# Remodelling a two-helix grip on a DUF982 domain

The target is a DUF982 domain-containing protein from the bacterium Aminobacter; DUF marks a domain of unknown function. The binder is a 94-residue minibinder. Every structure and every outcome described here was computed, and none was measured in a laboratory.

Target sequence: MMWFWPPVQVRVIANAGHTYEVKSVEVAVEQMETWPLPETGKRGPKWRKAYKLCFDALEGMAEANDAGKAFEAAAKEAGVLRNIAP

Starting binder sequence: DDDDDDDDDDELWDLAFELNDEFRRRANNFRRRRGDGDNRAIKRRFKEALDEFVRAFRSSPAYRRAKRKGRDPRRVERLMFFFLRRLFKRLLND

Folding the sequences together gives this model.
């Protein structure tokens, strides 16, 4: 598993009351693949950047923490990002 | 300003993601066939669609321009396959 920090908290689509803590590039890819396509029928720019950077990280061509930051932006774009309460 | 966000926006990557999106949209049609209990037909249709998409990618003007500029289109192709293989596995498990 390729771990990143800080973790990214996302809403569980099947159970809207729960959050899932995403800590690895592999799990981030799985999450992005499960999110519904937007109404446009195509993935947005933050999703595409995060997917590419996660792929690059898995090939050893990018840093895991950079992939985690891009994933957080994709989660915000998709409306599934949860804030970490103080 | 969003110029830092555009450093990944070349035409070859855009084409790859557009093809992946089109394949995902088409995968809903594959779903209708799984209920017939014939996974071989679903696999055949997937393979035919995959071959079609790879051929379209490799024959595109974007592919030729990237090769002339010295970019490695095989890396983009690996990402396409990475996504499509994972999509196929989910289709069979659904």
């Amino acid at each position: 598993m390729m771990w990143f920090w800080p973790p990214v908290q996302v809403r569980v689509i099947a159970n809207a009351g729960h959050t899932y803590e995403v800590k690895s590039v592999e799990v981030a890819v799985e999450q992005m693949e499960t999110w519904p396509l937007p109404e446009t029928g195509k993935r947005g720019p933050k999703w595409r950047k995060a997917y590419k950077l996660c792929f690059d990280a898995l090939e050893g061509m990018a840093e895991a923490n950079d992939a985690g930051k891009a994933f957080e932006a994709a989660a915000k774009e998709a409306g599934v990002l949860r804030n970490i309460a103080p | 300003d969003d110029d830092d966000d555009d450093d990944d926006d070349d035409e070859l990557w855009d084409l790859a993601f557009e093809l992946n999106d089109e394949f995902r949209r088409r995968a809903n049609n594959f779903r209708r066939r799984r209920g017939d209990g014939d996974n071989r037909a679903i696999k055949r249709r997937f393979k035919e669609a995959l071959d079609e998409f790879v051929r379209a990618f490799r024959s595109s003007p974007a592919y030729r321009r990237a090769k002339r500029k010295g970019r490695d289109p095989r890396r983009v192709e690996r990402l396409m396959f990475f996504f499509l293989r994972r999509l196929f596995k989910r289709l069979l498990n659904d």

The binding site is mostly helical. One target helix supplies Val29, Glu30 and Glu33. A loop region follows with Leu37, Gly41, Lys42 and Arg43, and then come helical residues from Trp47 to Glu59. The site therefore mixes greasy and aromatic surface with both positive and negative charges.

The binder meets it with helices 1 and 4. On helix 1, Trp13 and Phe17 lie against the target's Lys52 and its Trp47, Arg48 and Tyr51, while Asp21 pairs with Arg48. On helix 4, Leu79, Phe82 and Phe83 cover the target's aromatic patch, and Arg75, Arg78, Arg86 and Arg90 face its acidic residues. Each variant below is compared with the baseline, meaning the best design up to that point.

## R78H + R86Y

These two mutations replaced arginines on helix 4, and the variant was predicted to bind much worse, so the starting design remained the baseline. Arg78 had formed a salt bridge with the target's Glu59, whereas His78 came only near Phe55. Arg86 had bridged Glu33, and Tyr86 touched Val29 and Glu30 instead. The binder's Arg90 also lost its salt bridge with Glu33. The likely reason is the loss of positive charge opposite target glutamates.

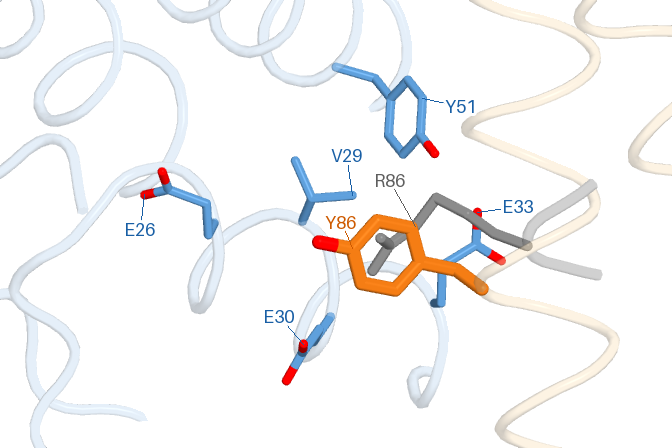
R86Y on the binder (old side chain gray, new one orange), with the target's Val29, Glu30, Glu33 and Tyr51 among the residues in blue. In every panel, a dashed line is a polar contact in that particular model; the text follows the consensus of the predictions, so the two can differ.

## D6A + A27M + K89R

This variant changed a loop residue, a helix 1 residue and a helix 4 residue, and it was predicted to improve binding. All three mutations were carried into the new baseline. None of these positions touched the target before or after. The binder's Arg24 even lost a hydrogen bond to the backbone of Glu33, and Arg75 lost its contact with Met61. The contacts do not explain the gain.

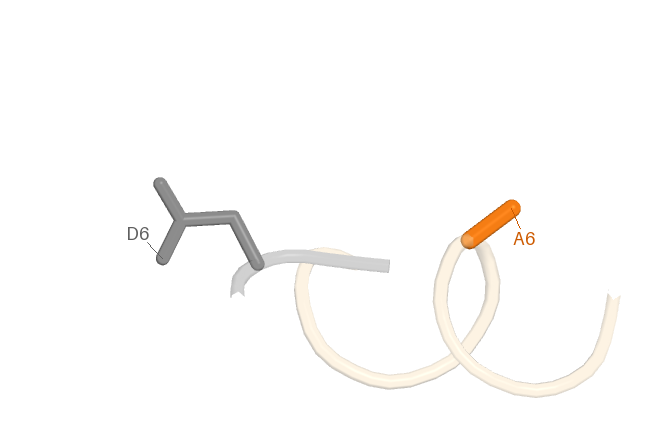
D6A, with no target residue close enough to be drawn.

## F17V + R24E + R75K

With two mutations on helix 1 and one on helix 4, this variant came out behind in the prediction, and the baseline stood. Phe17 had packed against the target's Trp47, Arg48 and Tyr51; Val17 reached only Arg43 and Arg48. Glu24 gained a salt bridge with Arg43, and Lys75 kept the one with Asp56. The smaller, non-aromatic valine may be what hurt, though the variant does not isolate it.

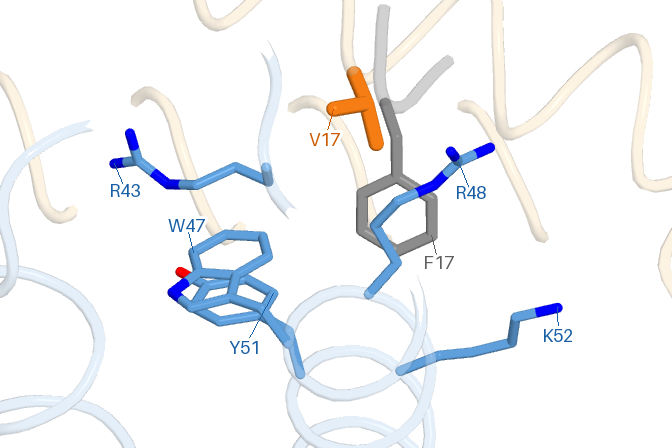
F17V beside the target's Arg43, Trp47, Arg48, Tyr51 and Lys52.

## D21G + R78E + R90K

Predicted affinity was far lower for this variant, which altered three charged positions, and the baseline was kept. Asp21 had paired with the target's Arg48 and hydrogen-bonded to the backbone of Arg43, while Arg78 and Arg90 had bridged Glu59 and Glu33. The model gave no trustworthy placement for the variant, so its new contacts cannot be read. Glycine removes a negative charge and Glu78 would set like charge against Glu59, either of which could contribute.

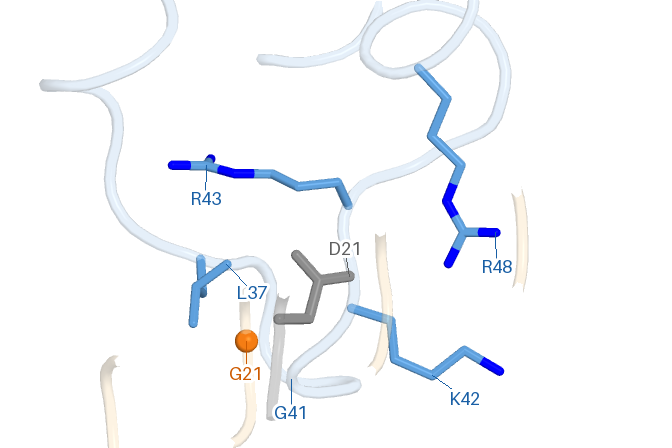
D21G laid onto the earlier pose, near the target's Leu37, Gly41, Lys42, Arg43 and Arg48.

## R25K + F83K

Putting lysine at one position on each helix was predicted to weaken binding greatly, and neither mutation was kept. Arg25 had hydrogen-bonded to the backbone of the target's Gly41, and Lys25 made no lasting contact. Lys83 still lay against Tyr51, as Phe83 had. Asp21 lost its hydrogen bond to the backbone of Arg43. A charged side chain is probably a poorer partner than phenylalanine for this aromatic surface.

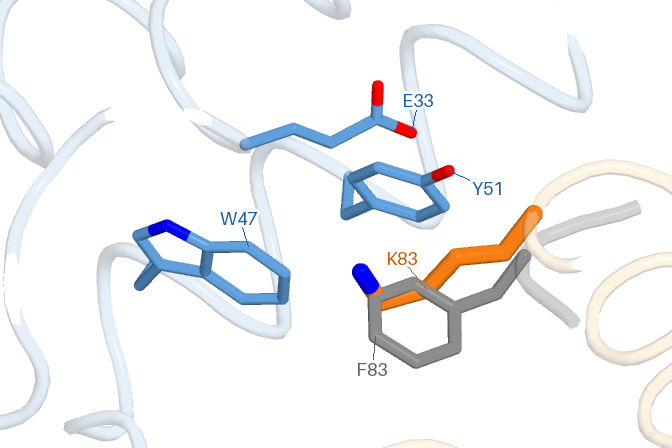
F83K near the target's Glu33, Trp47 and Tyr51.

## L79K + R86E

This pair on helix 4 was predicted to bind far worse, leaving the baseline unchanged. Leu79 had packed against the target's Tyr51, Lys52 and Phe55, and Arg86 had bridged Glu33. No reliable pose emerged for the variant. Both mutations plausibly set like charges against each other: Lys79 near Lys52, and Glu86 near Glu33.

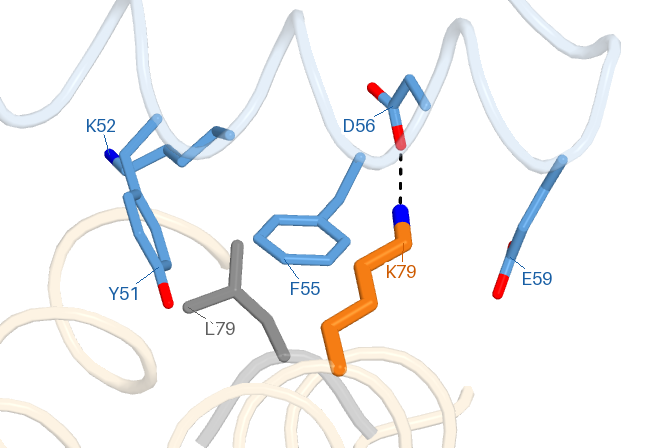
L79K near the target's Tyr51, Lys52, Phe55, Asp56 and Glu59.

## D8E + F82I

One loop mutation and one helix 4 mutation together were predicted to impair binding severely, so the baseline held. Asp8 had made no steady contact, whereas Phe82 had packed against the target's Val29, Tyr51, Phe55 and Leu58. The variant's pose was too uncertain to interpret. That makes F82I the likelier culprit, perhaps because isoleucine is smaller and lacks an aromatic ring.

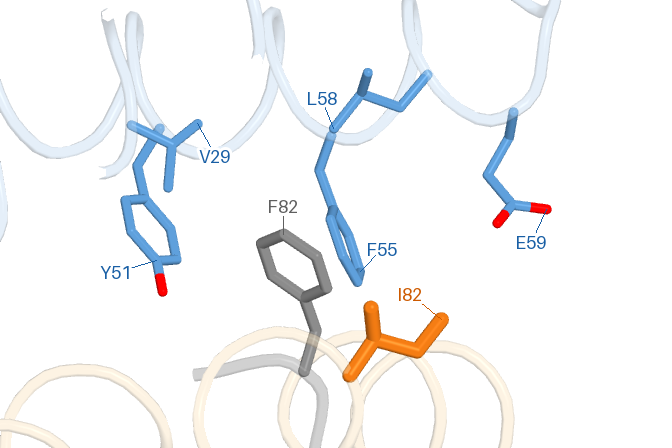
F82I near the target's Val29, Tyr51, Phe55, Leu58 and Glu59.

## D14E + R25A

This helix 1 variant was predicted to strengthen binding, and both mutations joined the baseline. On their own contacts they look like losses: Asp14 had a salt bridge with the target's Arg48 that Glu14 did not keep, and Ala25 gave up the hydrogen bond to the backbone of Gly41. Elsewhere, Phe17 gained contact with Lys52, and Glu18 gained a salt bridge with Arg48. Those new contacts may account for the improvement.

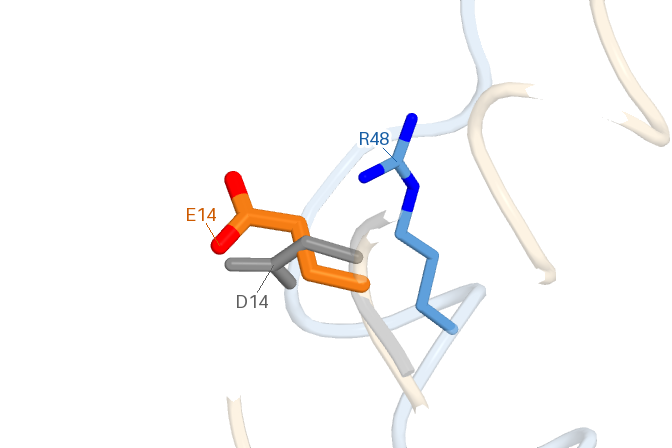
D14E beside the target's Arg48.

## F17Y + E18R

Two neighbouring mutations on helix 1 left this variant far behind in the prediction, and the baseline stayed. Phe17 had covered the target's Trp47, Arg48, Tyr51 and Lys52, but Tyr17 touched only Arg43 and Arg48. Glu18 had bridged Lys42 and Arg48; Arg18 instead sat near Lys42 with the same charge. Asp21 also lost its salt bridge with Arg48. Charge repulsion at position 18 is a reasonable suspect.

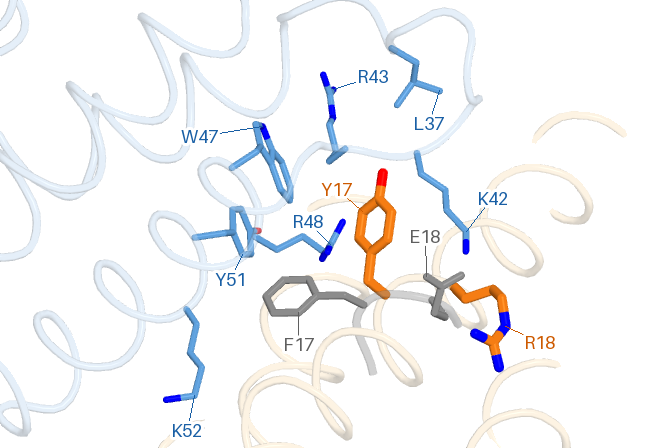
F17Y and E18R near the target's Lys42, Arg43, Trp47, Arg48, Tyr51 and Lys52.

## W13E + F17Y

Changing both helix 1 aromatics was predicted to weaken binding, so the baseline was retained. Glu13 kept Trp13's contact with the target's Lys52 and added a salt bridge. Tyr17 held on to Trp47 and Arg48 and hydrogen-bonded to the backbone of Arg48 and Lys52, but no longer packed against Tyr51. The added polar contacts did not bring a gain, possibly because nonpolar contact was lost.

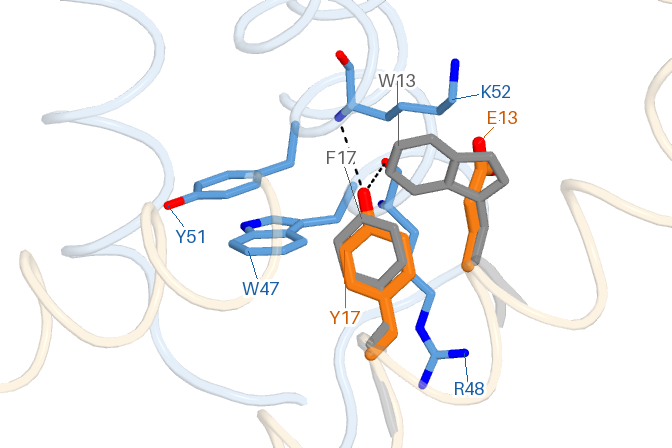
W13E and F17Y near the target's Trp47, Arg48, Tyr51 and Lys52.

## R24Y + L79R

With one mutation on each helix, this variant was predicted to bind far worse and was set aside. Tyr24 kept Arg24's contact with the target's Leu37. Arg79 gained a salt bridge with Glu59 but, of Leu79's three partners, kept only Phe55, losing Tyr51 and Lys52. Asp21 also lost its hydrogen bond to the backbone of Arg43. A charged side chain probably suits this largely greasy spot poorly, even with a new salt bridge.

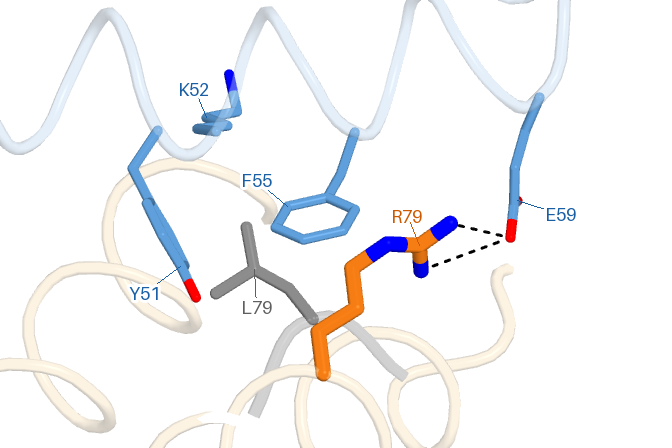
L79R near the target's Tyr51, Lys52, Phe55 and Glu59.

## D21L + R75Q + R78V

Predicted affinity dropped sharply when these three charged residues became uncharged, and the baseline did not change. Asp21 had paired with the target's Arg48, Arg75 with Asp56, and Arg78 with Glu59. The model could not place the variant with confidence. The loss of all three charge pairs is the simplest explanation, though their shares cannot be separated.

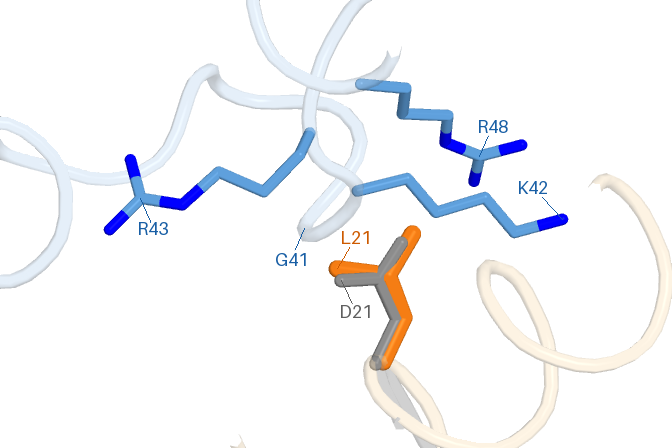
D21L laid onto the earlier pose, near the target's Gly41, Lys42, Arg43 and Arg48.

## R75S + L79K

These helix 4 mutations were predicted to impair binding badly, and the baseline remained in place. Arg75 had bridged the target's Asp56, while Leu79 had covered Tyr51, Lys52 and Phe55. Again, the variant had no dependable pose. Serine cannot replace arginine's charge, and Lys79 would bring a positive charge towards Lys52; either may matter.

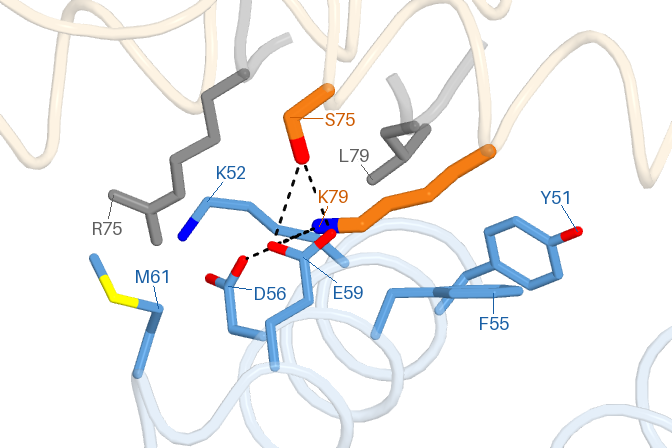
R75S and L79K near the target's Tyr51, Lys52, Phe55, Asp56, Glu59 and Met61.

## E18Q + R78Y + R86Y

This variant, with one mutation on helix 1 and two on helix 4, was predicted to bind worse, so the baseline stood. Gln18 lost Glu18's contacts with the target's Lys42 and Arg48. Tyr78 packed against Phe55 and Glu59 without a salt bridge. Tyr86 touched Glu33, Trp47 and Tyr51 and hydrogen-bonded to Arg43. The whole pose shifted, which blurs the comparison, but three lost charges may outweigh the new aromatic contacts.

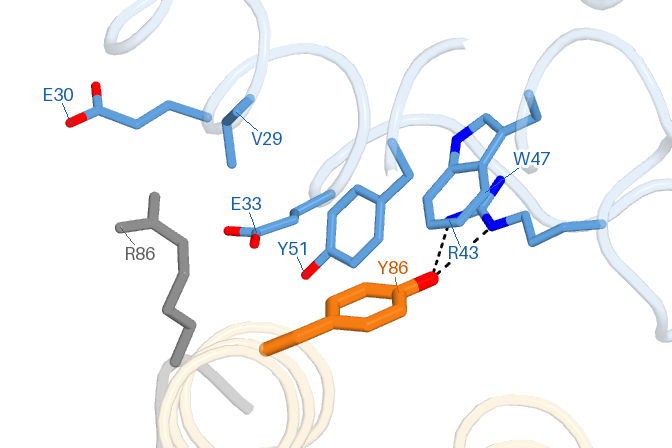
R86Y near the target's Val29, Glu30, Glu33, Arg43, Trp47 and Tyr51.

## F17I + E18D

This helix 1 pair came out far behind in the prediction and was not carried forward. Asp18 preserved the salt bridges with the target's Lys42 and Arg48. Ile17 kept Trp47 and Arg48 but lost Tyr51 and Lys52. Asp21 exchanged its salt bridge with Arg48 for one with Arg43. Since position 18 kept its charge pairs, the loss of the aromatic ring at 17 is a plausible cause.

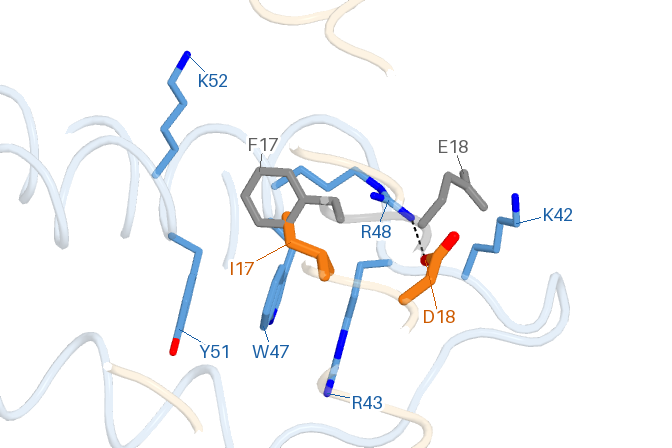
F17I and E18D near the target's Lys42, Arg43, Trp47, Arg48, Tyr51 and Lys52.

## D4E + R24E

One loop mutation and one helix 1 mutation were together predicted to improve binding, and both entered the baseline. Position 4 made no steady contact in either design. Arg24 had packed against the target's Leu37 while sitting near the like-charged Arg43; Glu24 kept Leu37 and formed a salt bridge with Arg43. Replacing repulsion with attraction probably helped. Phe83 also gained contact with Trp47.

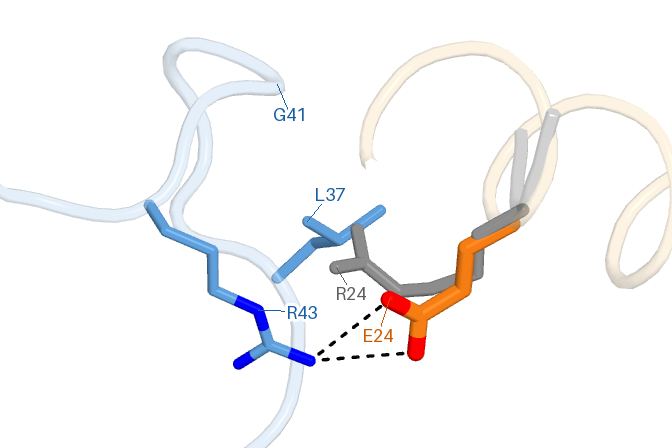
R24E near the target's Leu37, Gly41 and Arg43.

## D21N + L79F

With a mutation on each helix, this variant was predicted to bind worse, and the baseline was kept. Phe79 touched the same target residues as Leu79: Tyr51, Lys52 and Phe55. Asn21 lost the salt bridge with Arg48 and was left with a hydrogen bond to the backbone of Gly41. Phe17 also lost Trp47 and Tyr51. The missing negative charge at 21 is the likelier problem.

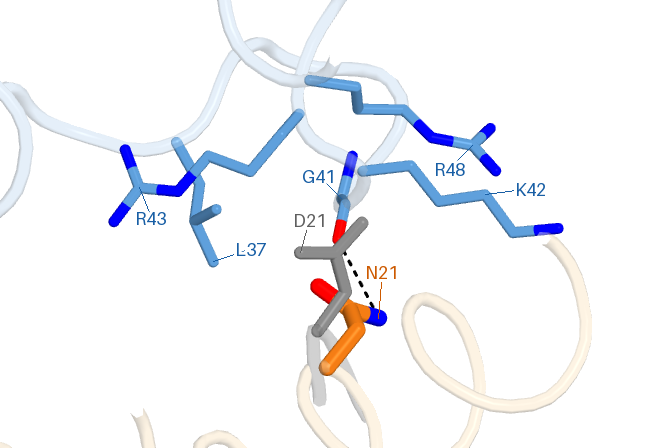
D21N near the target's Leu37, Gly41, Lys42, Arg43 and Arg48.

## A25M + F82I + R86N

This variant was predicted to bind far worse, so its one helix 1 mutation and two helix 4 mutations were dropped. Met25, like Ala25, only grazed the target's Leu37. Ile82 kept Phe55 but lost Val29, Tyr51 and Leu58. Asn86 hydrogen-bonded to Glu33 in place of Arg86's salt bridge. Less greasy contact at 82 and lost charge at 86 could both contribute.

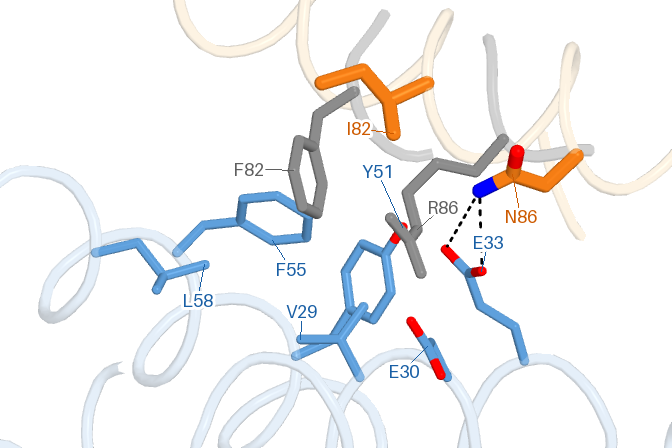
F82I and R86N near the target's Val29, Glu30, Glu33, Tyr51, Phe55 and Leu58.

## The best design

The best design overall was the baseline that D4E + R24E produced. It carries D4E, D6A, D14E, R24E, R25A, A27M and K89R, and it was predicted to bind far better than the starting design.

Final binder sequence: DDDEDADDDDELWELAFELNDEFEARMNNFRRRRGDGDNRAIKRRFKEALDEFVRAFRSSPAYRRAKRKGRDPRRVERLMFFFLRRLFRRLLND

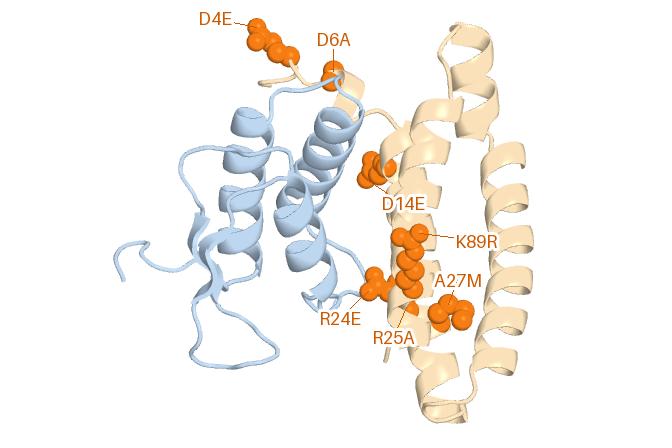
The whole final complex, with the target in pale blue, the binder in pale orange and the changed side chains as orange spheres.

## What this target wants from a binder

The predictions favor a greasy, largely aromatic core flanked by matched charges. Phe17 and Phe82 carry much of that core, and every smaller or more polar replacement tried there sat in a losing variant. Leu79 belongs to it too: lysine and arginine fared badly, while phenylalanine kept the contacts but was tested only alongside D21N. Keeping Trp13 and Phe83 also looks sensible, on the thinner evidence of one paired test each.

Around the core, the predictions favor negative side chains on helix 1 facing the target's Lys42, Arg43 and Arg48, at positions 18, 21 and 24. Glu24 appeared in both a losing and a winning variant, so its support is less direct. On helix 4 they favor arginines at 75, 78, 86 and 90, facing Asp56, Glu59 and Glu33. Position 25 seems more forgiving, since alanine there was part of a gain.

What to avoid is like charge facing like charge, and trading the aromatic core for scattered polar contacts. Most mutations were tested in company, so these are leanings rather than proven rules for single residues.